The target was 2-amino-4-hydroxy-6-hydroxymethyldihydropteridine pyrophosphokinase from an unclassified member of the Desulfobacteraceae.

Target sequence, numbered sequentially: MTHTVYIAIGSNLGDKLSNCRKGIELLEKSGVSILACSHFYKTDPVDYADQDRFINAAVKAETDLSPLLLLKALKSIEKQAGRVETVRFGPRVLDMDIIFYDDLTMDEAGLTIPHPRMHKRGFVLTPICDIAPEFIHPVLTQTMTELLKQFDNDSPHEVSLYR

Starting binder, a nanobody, also numbered sequentially: QVQLQESGGGLVQPGGSLRLSCAASGRIFSVNVVSWFRQAPGKEREFVAVAFLYFGVTFYADSVQGRFTVSRDDAKNTVYLQMNSLKPEDTAVYYCAIHRSYRGRGPTSYWGQGTQVTVSS

Predicted starting complex, target first:
Amino acid sequence: MTHTVYIAIGSNLGDKLSNCRKGIELLEKSGVSILACSHFYKTDPVDYADQDRFINAAVKAETDLSPLLLLKALKSIEKQAGRVETVRFGPRVLDMDIIFYDDLTMDEAGLTIPHPRMHKRGFVLTPICDIAPEFIHPVLTQTMTELLKQFDNDSPHEVSLYR
Amino acid sequence: QVQLQESGGGLVQPGGSLRLSCAASGRIFSVNVVSWFRQAPGKEREFVAVAFLYFGVTFYADSVQGRFTVSRDDAKNTVYLQMNSLKPEDTAVYYCAIHRSYRGRGPTSYWGQGTQVTVSS
Repeated sequence: MTHTVYIAIGSNLGDKLSNCRKGIELLEKSGVSILACSHFYKTDPVDYADQDRFINAAVKAETDLSPLLLLKALKSIEKQAGRVETVRFGPRVLDMDIIFYDDLTMDEAGLTIPHPRMHKRGFVLTPICDIAPEFIHPVLTQTMTELLKQFDNDSPHEVSLYR
Repeated sequence: QVQLQESGGGLVQPGGSLRLSCAASGRIFSVNVVSWFRQAPGKEREFVAVAFLYFGVTFYADSVQGRFTVSRDDAKNTVYLQMNSLKPEDTAVYYCAIHRSYRGRGPTSYWGQGTQVTVSS
């Protein structure tokens, strides 16, 4: 009935921190209860030369929504936040992704859980380590801390604390 | 103690219309998300529609898009599913559910008992 979920949150347009905070607040209007929120981080633009810097965070939450309904909730929040109509890889007012849903593994049209690229993204791993350092990836069978160490050794990124 | 009851089901000819109601009894302090599901005999329960009430956004399954509409009467604490252009494939028991989050209590979902819709000549 109640499921533990981890959601990555980011913004690179407008008042980025305020956008992320609004997204977190709006989760509680969508049938999602926040358990923990990471610090906020910024990503250095060197690796994303055609975009502004992102502000990123992650949340641990609970919900009774199915994975599909949770995805629709996130899309509704993105729409409410005034998602700017852009080309692919353009600036984002708010971007929200399901990273984990309990220990579920699924890959159906439109939704893959765990998020298929989370382990290759310092801006996801760093904030998740704030709130779930010992959580074990259900497919890779490594903790968030171990995945972050692997990432830092292979592809150091300039992710630094923002708040 | 929130209890949900669907009503408005029945027998209808192909091409006809029905309006289902989902009425809540008891005290409801907030309603965030309302969903509709259906289950045909021998099949798994399937998604029909979900309304995110705070945002005013509704999503529909592809099989019902353009034919079904969710609406709400806040004064009566009732959500409706208007079903038009009904097909035999729409024959099922229809369930409503309310999904809410209340500060300090976590997420809670309430399911109705279901109402039968039969589309047949």

Every structure and every binding outcome described here was computed; nothing was measured in the laboratory.

### V33S + Y54Q + F59Q

The first candidate carried three substitutions in the binder: V33S in CDR1, and Y54Q and F59Q in CDR2. It was far less likely to bind than the starting design, by the model, so the starting design was kept. There, Val33 had rested against target Ser30, Tyr54 against target Leu26 and Lys29, and Phe59 against target Lys72. With all three changed, the model no longer settled on a placement for the binder. A likely factor is the loss of nonpolar and aromatic surface to smaller or more polar side chains, though the three effects cannot be separated.

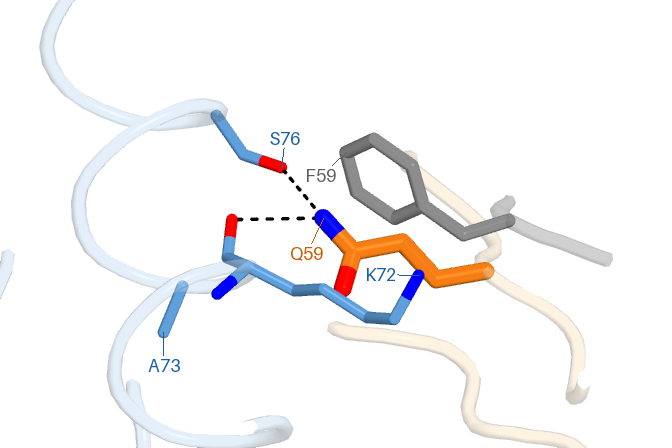
Close-up of F59Q, with the old side chain in gray, the new one in orange, and target residues Lys72, Ala73 and Ser76 in blue. Dashes in these pictures mark polar contacts in a single prediction; the text counts only contacts that most of the models share.

### N32Q + V33H + F52T

This candidate combined N32Q and V33H in CDR1 with F52T in CDR2. It came out far behind the best design so far in the prediction, and was not carried forward. Asn32 had touched target Lys29, Val33 had touched Ser30, and Phe52 had lain over Lys72, Ala73 and Ser76 on a target helix. None of these contacts could be assigned reliably in the variant. Threonine offers much less nonpolar surface than phenylalanine, which may have contributed, but the joint test leaves the share of each substitution open.

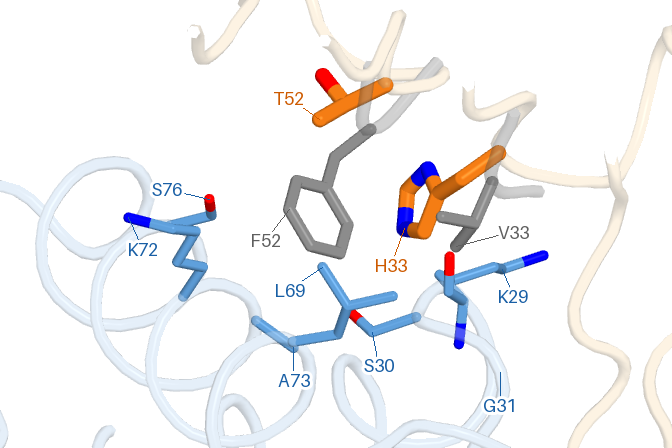
Close-up of V33H and F52T, laid onto the earlier design's pose, near target residues Lys29, Ser30, Gly31, Leu69, Lys72, Ala73 and Ser76.

### F52L

Here a single substitution, F52L, was made in CDR2. The modelled interface deteriorated greatly, and the starting design remained the best so far. Phe52 had covered target Lys72, Ala73 and Ser76; with leucine in its place, the binder had no dependable position on the target. Because leucine is also nonpolar, greasiness alone seems not to have been enough. The inference is that the larger, flat aromatic ring mattered at this position.

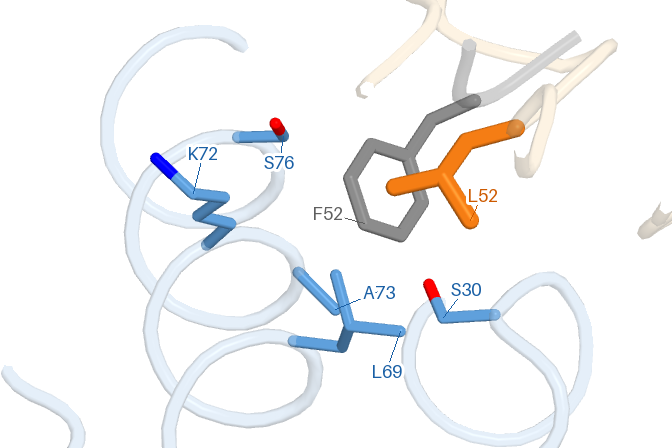
Close-up of F52L, with target residues Ser30, Leu69, Lys72, Ala73 and Ser76.

### Y54W + R103W + P107Y

Three larger aromatic side chains were introduced together: Y54W in CDR2, and R103W and P107Y in CDR3. The candidate was predicted to diminish binding strongly, and the best design so far was unchanged. Tyr54 had contacted target Leu26 and Lys29, Arg103 had only a marginal contact with Glu28, and Pro107 had sat among Thr2, Glu62, Thr63 and Asp64. The variant's placement was too uncertain to show what replaced these contacts. Added bulk may have been hard to accommodate, and R103W also removed a positive charge near an acidic residue, but no single substitution can be blamed.

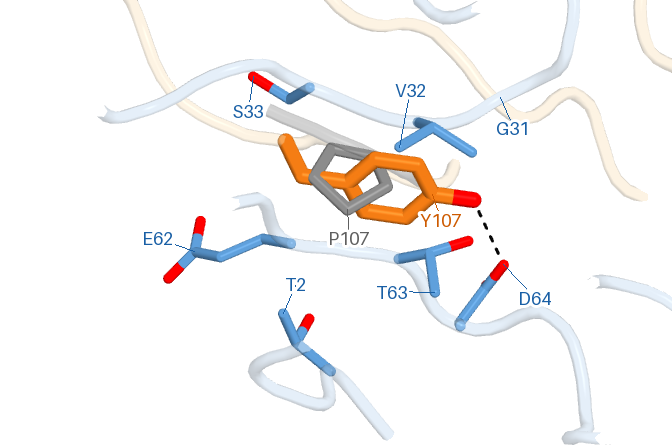
Close-up of P107Y, with target residues Thr2, Gly31, Val32, Ser33, Glu62, Thr63 and Asp64.

### F55K + P107N + S109D

This candidate joined F55K in CDR2 to P107N and S109D in CDR3. By the score it was far inferior to the best design so far, which stayed in place. Phe55 had been in contact with target Leu26, Ser76, Ile77 and Gln80, Pro107 with Thr2, Glu62, Thr63 and Asp64, and Ser109 had hydrogen-bonded to Asp64. The model gave no trustworthy pose for the variant. Two charge problems are plausible: a lysine where a nonpolar ring had met leucine and isoleucine, and an aspartate facing the target's own aspartate. Their separate contributions remain unknown.

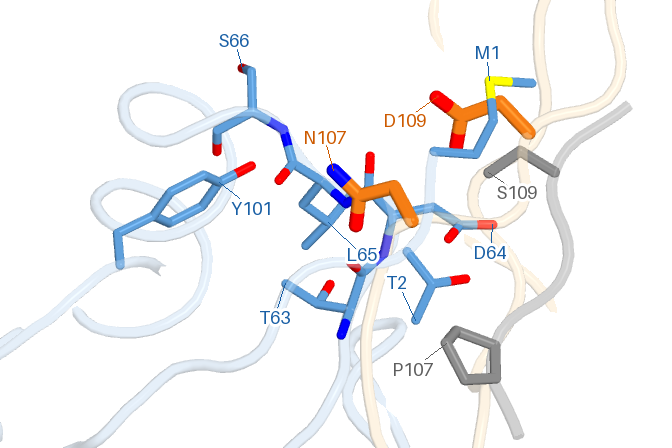
Close-up of P107N and S109D, laid onto the earlier design's pose, near target residues Met1, Thr2, Thr63, Asp64, Leu65, Ser66 and Tyr101.

### F55L

The next candidate changed only Phe55 in CDR2, to leucine. F55L was predicted to boost binding by a large margin, and it became the best design so far. Leu55 kept its contacts with target Ile77 and Gln80 but gave up those with Leu26 and Ser76. Elsewhere, Phe52 left Lys72 and gained Ser30 and Leu65, while the side chain of Ser101 formed a hydrogen bond to the backbone of target Glu28. Contacts from His99 to Leu65 and from Ser101 to Gly31 were lost. A smaller side chain that was still nonpolar may have let the neighboring binder residues settle better.

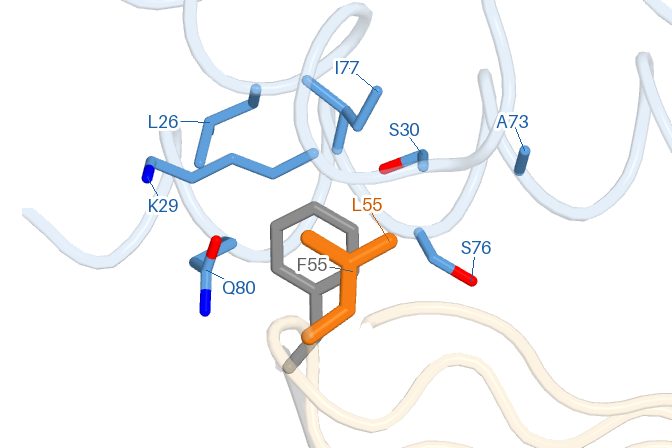
Close-up of F55L, with target residues Leu26, Lys29, Ser30, Ala73, Ser76, Ile77 and Gln80.

### R100H

R100H altered a CDR3 residue on the best design so far. The candidate was less likely to bind, by the model, and was set aside. Neither Arg100 nor His100 held a lasting contact with the target, and no other contact change was seen, so the contacts do not explain the result.

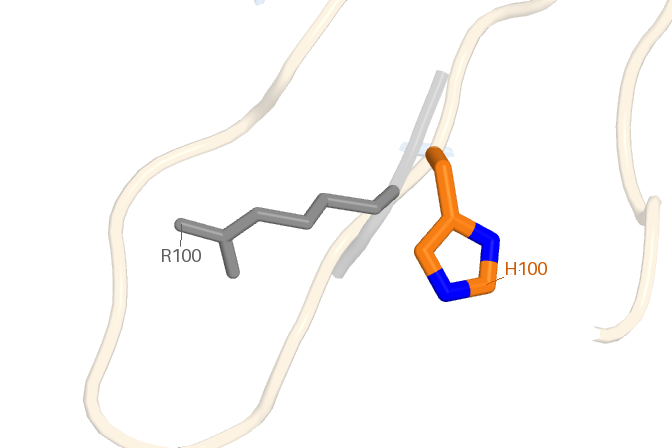
Close-up of R100H, where no target residue lies close enough to be drawn.

### I28T + Y54F + H99T

Three substitutions were made together: I28T in CDR1, Y54F in CDR2 and H99T in CDR3. The candidate came out ahead in the prediction, and all three were carried forward. Residue 28 had no lasting target contact before or after. Phe54 kept Tyr54's contacts with target Leu26 and Lys29, so the tyrosine hydroxyl appears not to have been needed there. Residue 99 moved from a marginal contact with Asp64 to one with Gly31. Nearby, Ser101 gained contacts with target Gly31 and Val32, and the backbones of Tyr102 and target Ile34 became hydrogen-bonded. Which substitution produced the gain was not resolved.

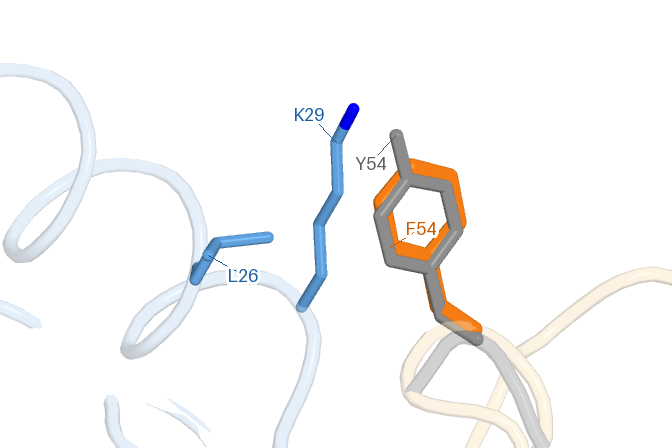
Close-up of Y54F, with target residues Leu26 and Lys29.

### F52I

Position 52 was changed again, this time to isoleucine on the improved background. F52I was much inferior by the score, and the best design so far was retained. Phe52 now touched target Ser30, Leu65 and Ala73, and the model could not place the isoleucine variant with any certainty. As with leucine, a nonpolar side chain without a ring did not substitute for phenylalanine, which again suggests a role for aromatic surface.

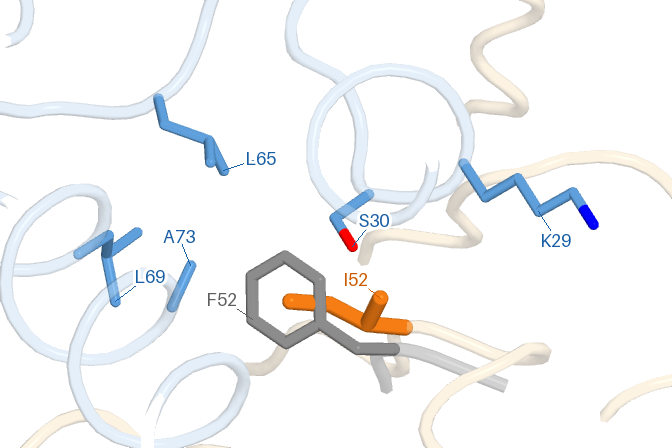
Close-up of F52I, with target residues Lys29, Ser30, Leu65, Leu69 and Ala73.

### F52Y + P107H + S109Y

This candidate brought together F52Y in CDR2 with P107H and S109Y in CDR3. Its modelled interface deteriorated severely, and nothing was carried forward. In the best design so far, Phe52 met target Ser30, Leu65 and Ala73, Pro107 met Thr2, Glu62 and Thr63, and Ser109 hydrogen-bonded to Asp64. None of these could be traced with confidence afterwards. Tyrosine keeps the ring at position 52 but adds a polar hydroxyl, and the two CDR3 changes added bulk; the test does not show which was harmful.

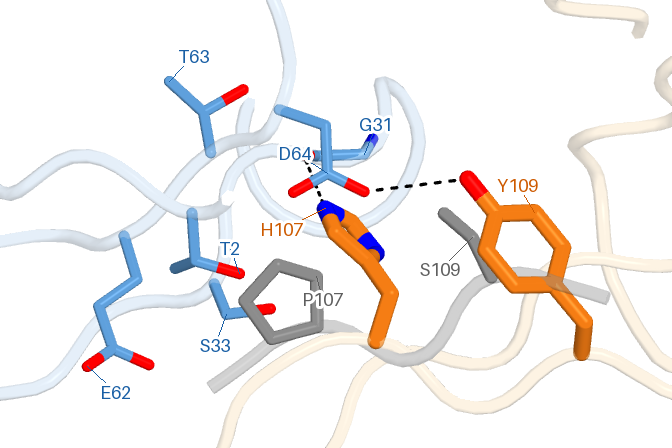
Close-up of P107H and S109Y, with target residues Thr2, Gly31, Ser33, Glu62, Thr63 and Asp64.

### V50M + R105L + S109N

V50M in CDR2 was combined with R105L and S109N in CDR3. Binding was predicted to be greatly diminished, and the best design so far stood. Val50 had touched target Leu69, Arg105 had used its backbone to hydrogen-bond to Ser33, and Ser109 had hydrogen-bonded to Asp64. The variant had no reliable pose. The longer methionine and the lost arginine charge are both possible causes, but the contacts do not distinguish them.

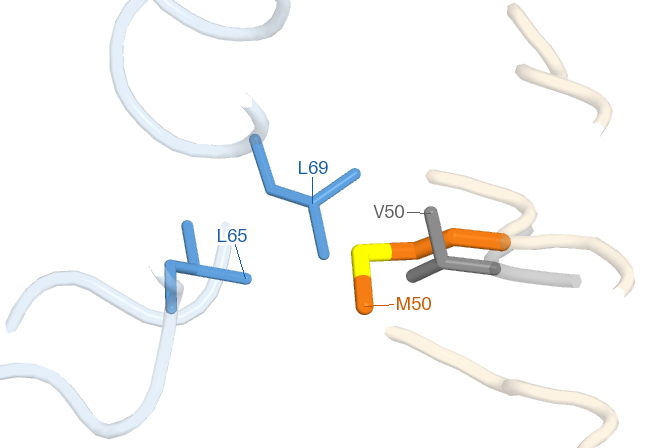
Close-up of V50M, with target residues Leu65 and Leu69.

### F52P

F52P placed a proline in CDR2 as a single substitution. It fell far behind the best design so far in the prediction and was dropped. The contacts of Phe52 with target Ser30, Leu65 and Ala73 had no dependable counterpart in the variant. Proline lacks the aromatic ring and also restricts the backbone, and either property could account for the loss.

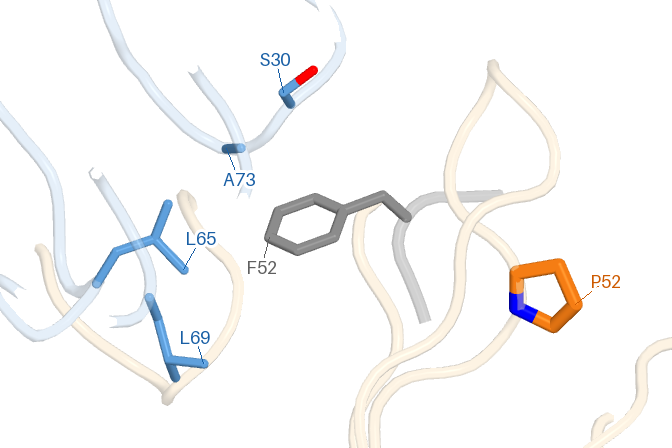
Close-up of F52P, laid onto the earlier design's pose, near target residues Ser30, Leu65, Leu69 and Ala73.

### S109N

Ser109 in CDR3 was replaced alone by asparagine. The candidate was inferior by the score, though not drastically, and the serine was kept. Asn109 still hydrogen-bonded to target Asp64, so loss of that bond was not the reason. Instead, Ser101 lost its contact with target Val32 while its side chain gained a hydrogen bond to that residue's backbone, and the backbone bond between Tyr102 and target Ile34 disappeared. The larger asparagine may have disturbed the rest of CDR3.

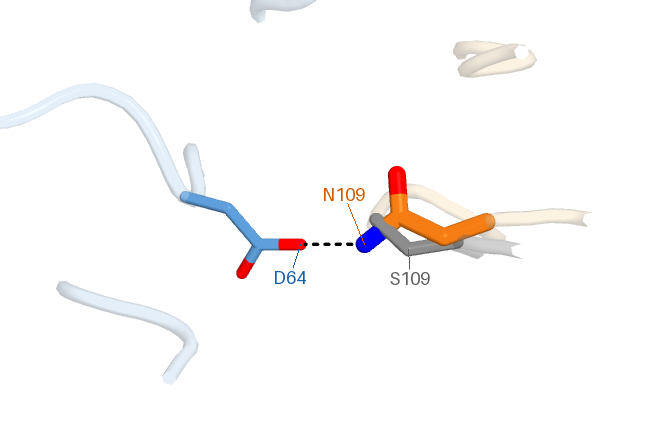
Close-up of S109N, with target residue Asp64.

### S109Y

The same serine was then changed to tyrosine. S109Y was far less likely to bind, by the model, and the best design so far did not change. Tyr109 lay against target Asp64 but no longer hydrogen-bonded to it. Pro107 gained a contact with Ser33, whereas Leu55 lost Leu26 and Ser101 lost both Gly31 and Val32. The much greater bulk of tyrosine is a reasonable explanation for these wider shifts.

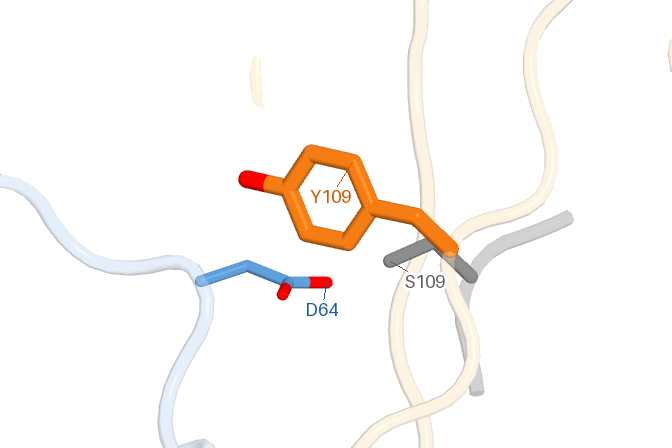
Close-up of S109Y, with target residue Asp64.

### R103I

R103I replaced a charged CDR3 residue with a nonpolar one. The prediction put this candidate far behind, and Arg103 was retained. In the best design so far, Arg103 formed a salt bridge with target Glu28 and also touched Ile34; Ile103 held no lasting target contact. Asn32 gained a side-chain hydrogen bond to the backbone of Glu28, but Ser101 lost Val32 and the backbone bond between Tyr102 and Ile34 was lost. The missing positive charge opposite Glu28 probably accounts for much of the result.

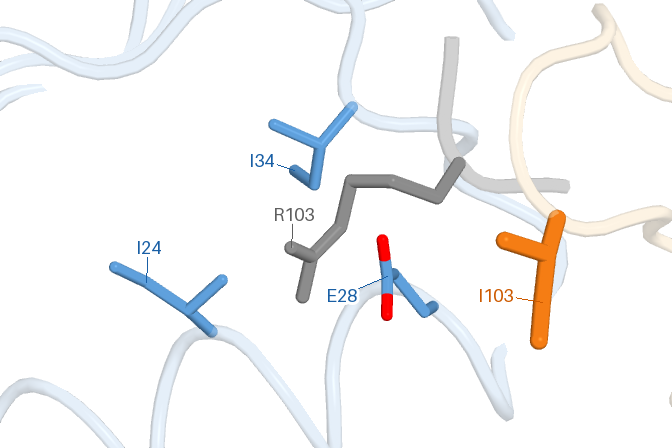
Close-up of R103I, with target residues Ile24, Glu28 and Ile34.

### G106S

G106S gave a CDR3 glycine a small polar side chain. The modelled interface improved, and the substitution was carried forward. Gly106 had made only slight contact with target Ser33, Leu35 and Glu62, whereas Ser106 hydrogen-bonded to Glu62. That added polar contact with an acidic residue is the likeliest reason for the gain.

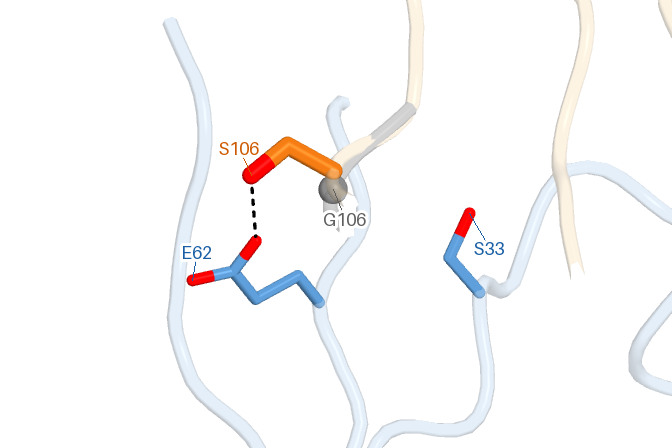
Close-up of G106S, with target residues Ser33 and Glu62.

### The final design

The best design overall was this last candidate, which combined F55L, I28T + Y54F + H99T, and G106S. It was predicted to bind far better than the starting design.

Final binder sequence: QVQLQESGGGLVQPGGSLRLSCAASGRTFSVNVVSWFRQAPGKEREFVAVAFLFLGVTFYADSVQGRFTVSRDDAKNTVYLQMNSLKPEDTAVYYCAITRSYRGRSPTSYWGQGTQVTVSS

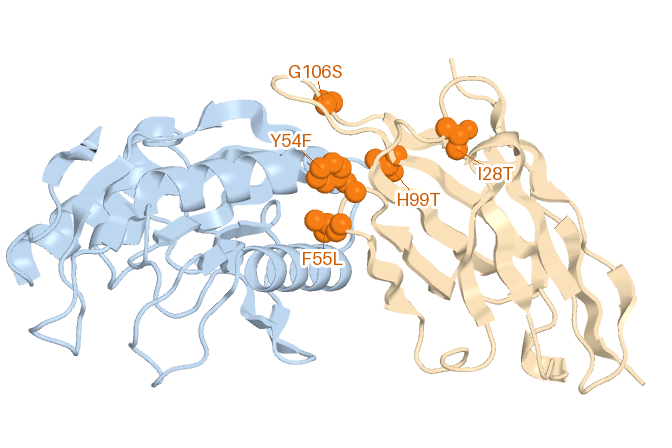
The whole final complex, with the target in pale blue, the binder in pale orange, and the side chains that differ from the start as orange spheres.

### What this target wants from a binder

The predictions favor a nonpolar CDR2 set against the target's helices. Position 52 is the most demanding: phenylalanine was preferred, and leucine, isoleucine and proline each failed alone. Threonine and tyrosine also failed there, but only alongside other substitutions. At position 55, leucine was favored over phenylalanine; lysine is best avoided, though it was tested only in combination. Position 54 suits phenylalanine against Leu26 and Lys29, while glutamine and tryptophan there appeared only in unsuccessful combinations.

In CDR3, the predictions favor a positive charge at position 103 to pair with Glu28, a serine at 106 to reach Glu62, and a small serine at 109 beside Asp64. Asparagine at 109 was worse even with its hydrogen bond intact, and tyrosine was much worse. Keeping Arg100 was also favored, for reasons the contacts do not reveal. Val33, Val50, Phe59 and Pro107 are prudent to keep, but their replacements were never tested singly, so their individual importance remains uncertain.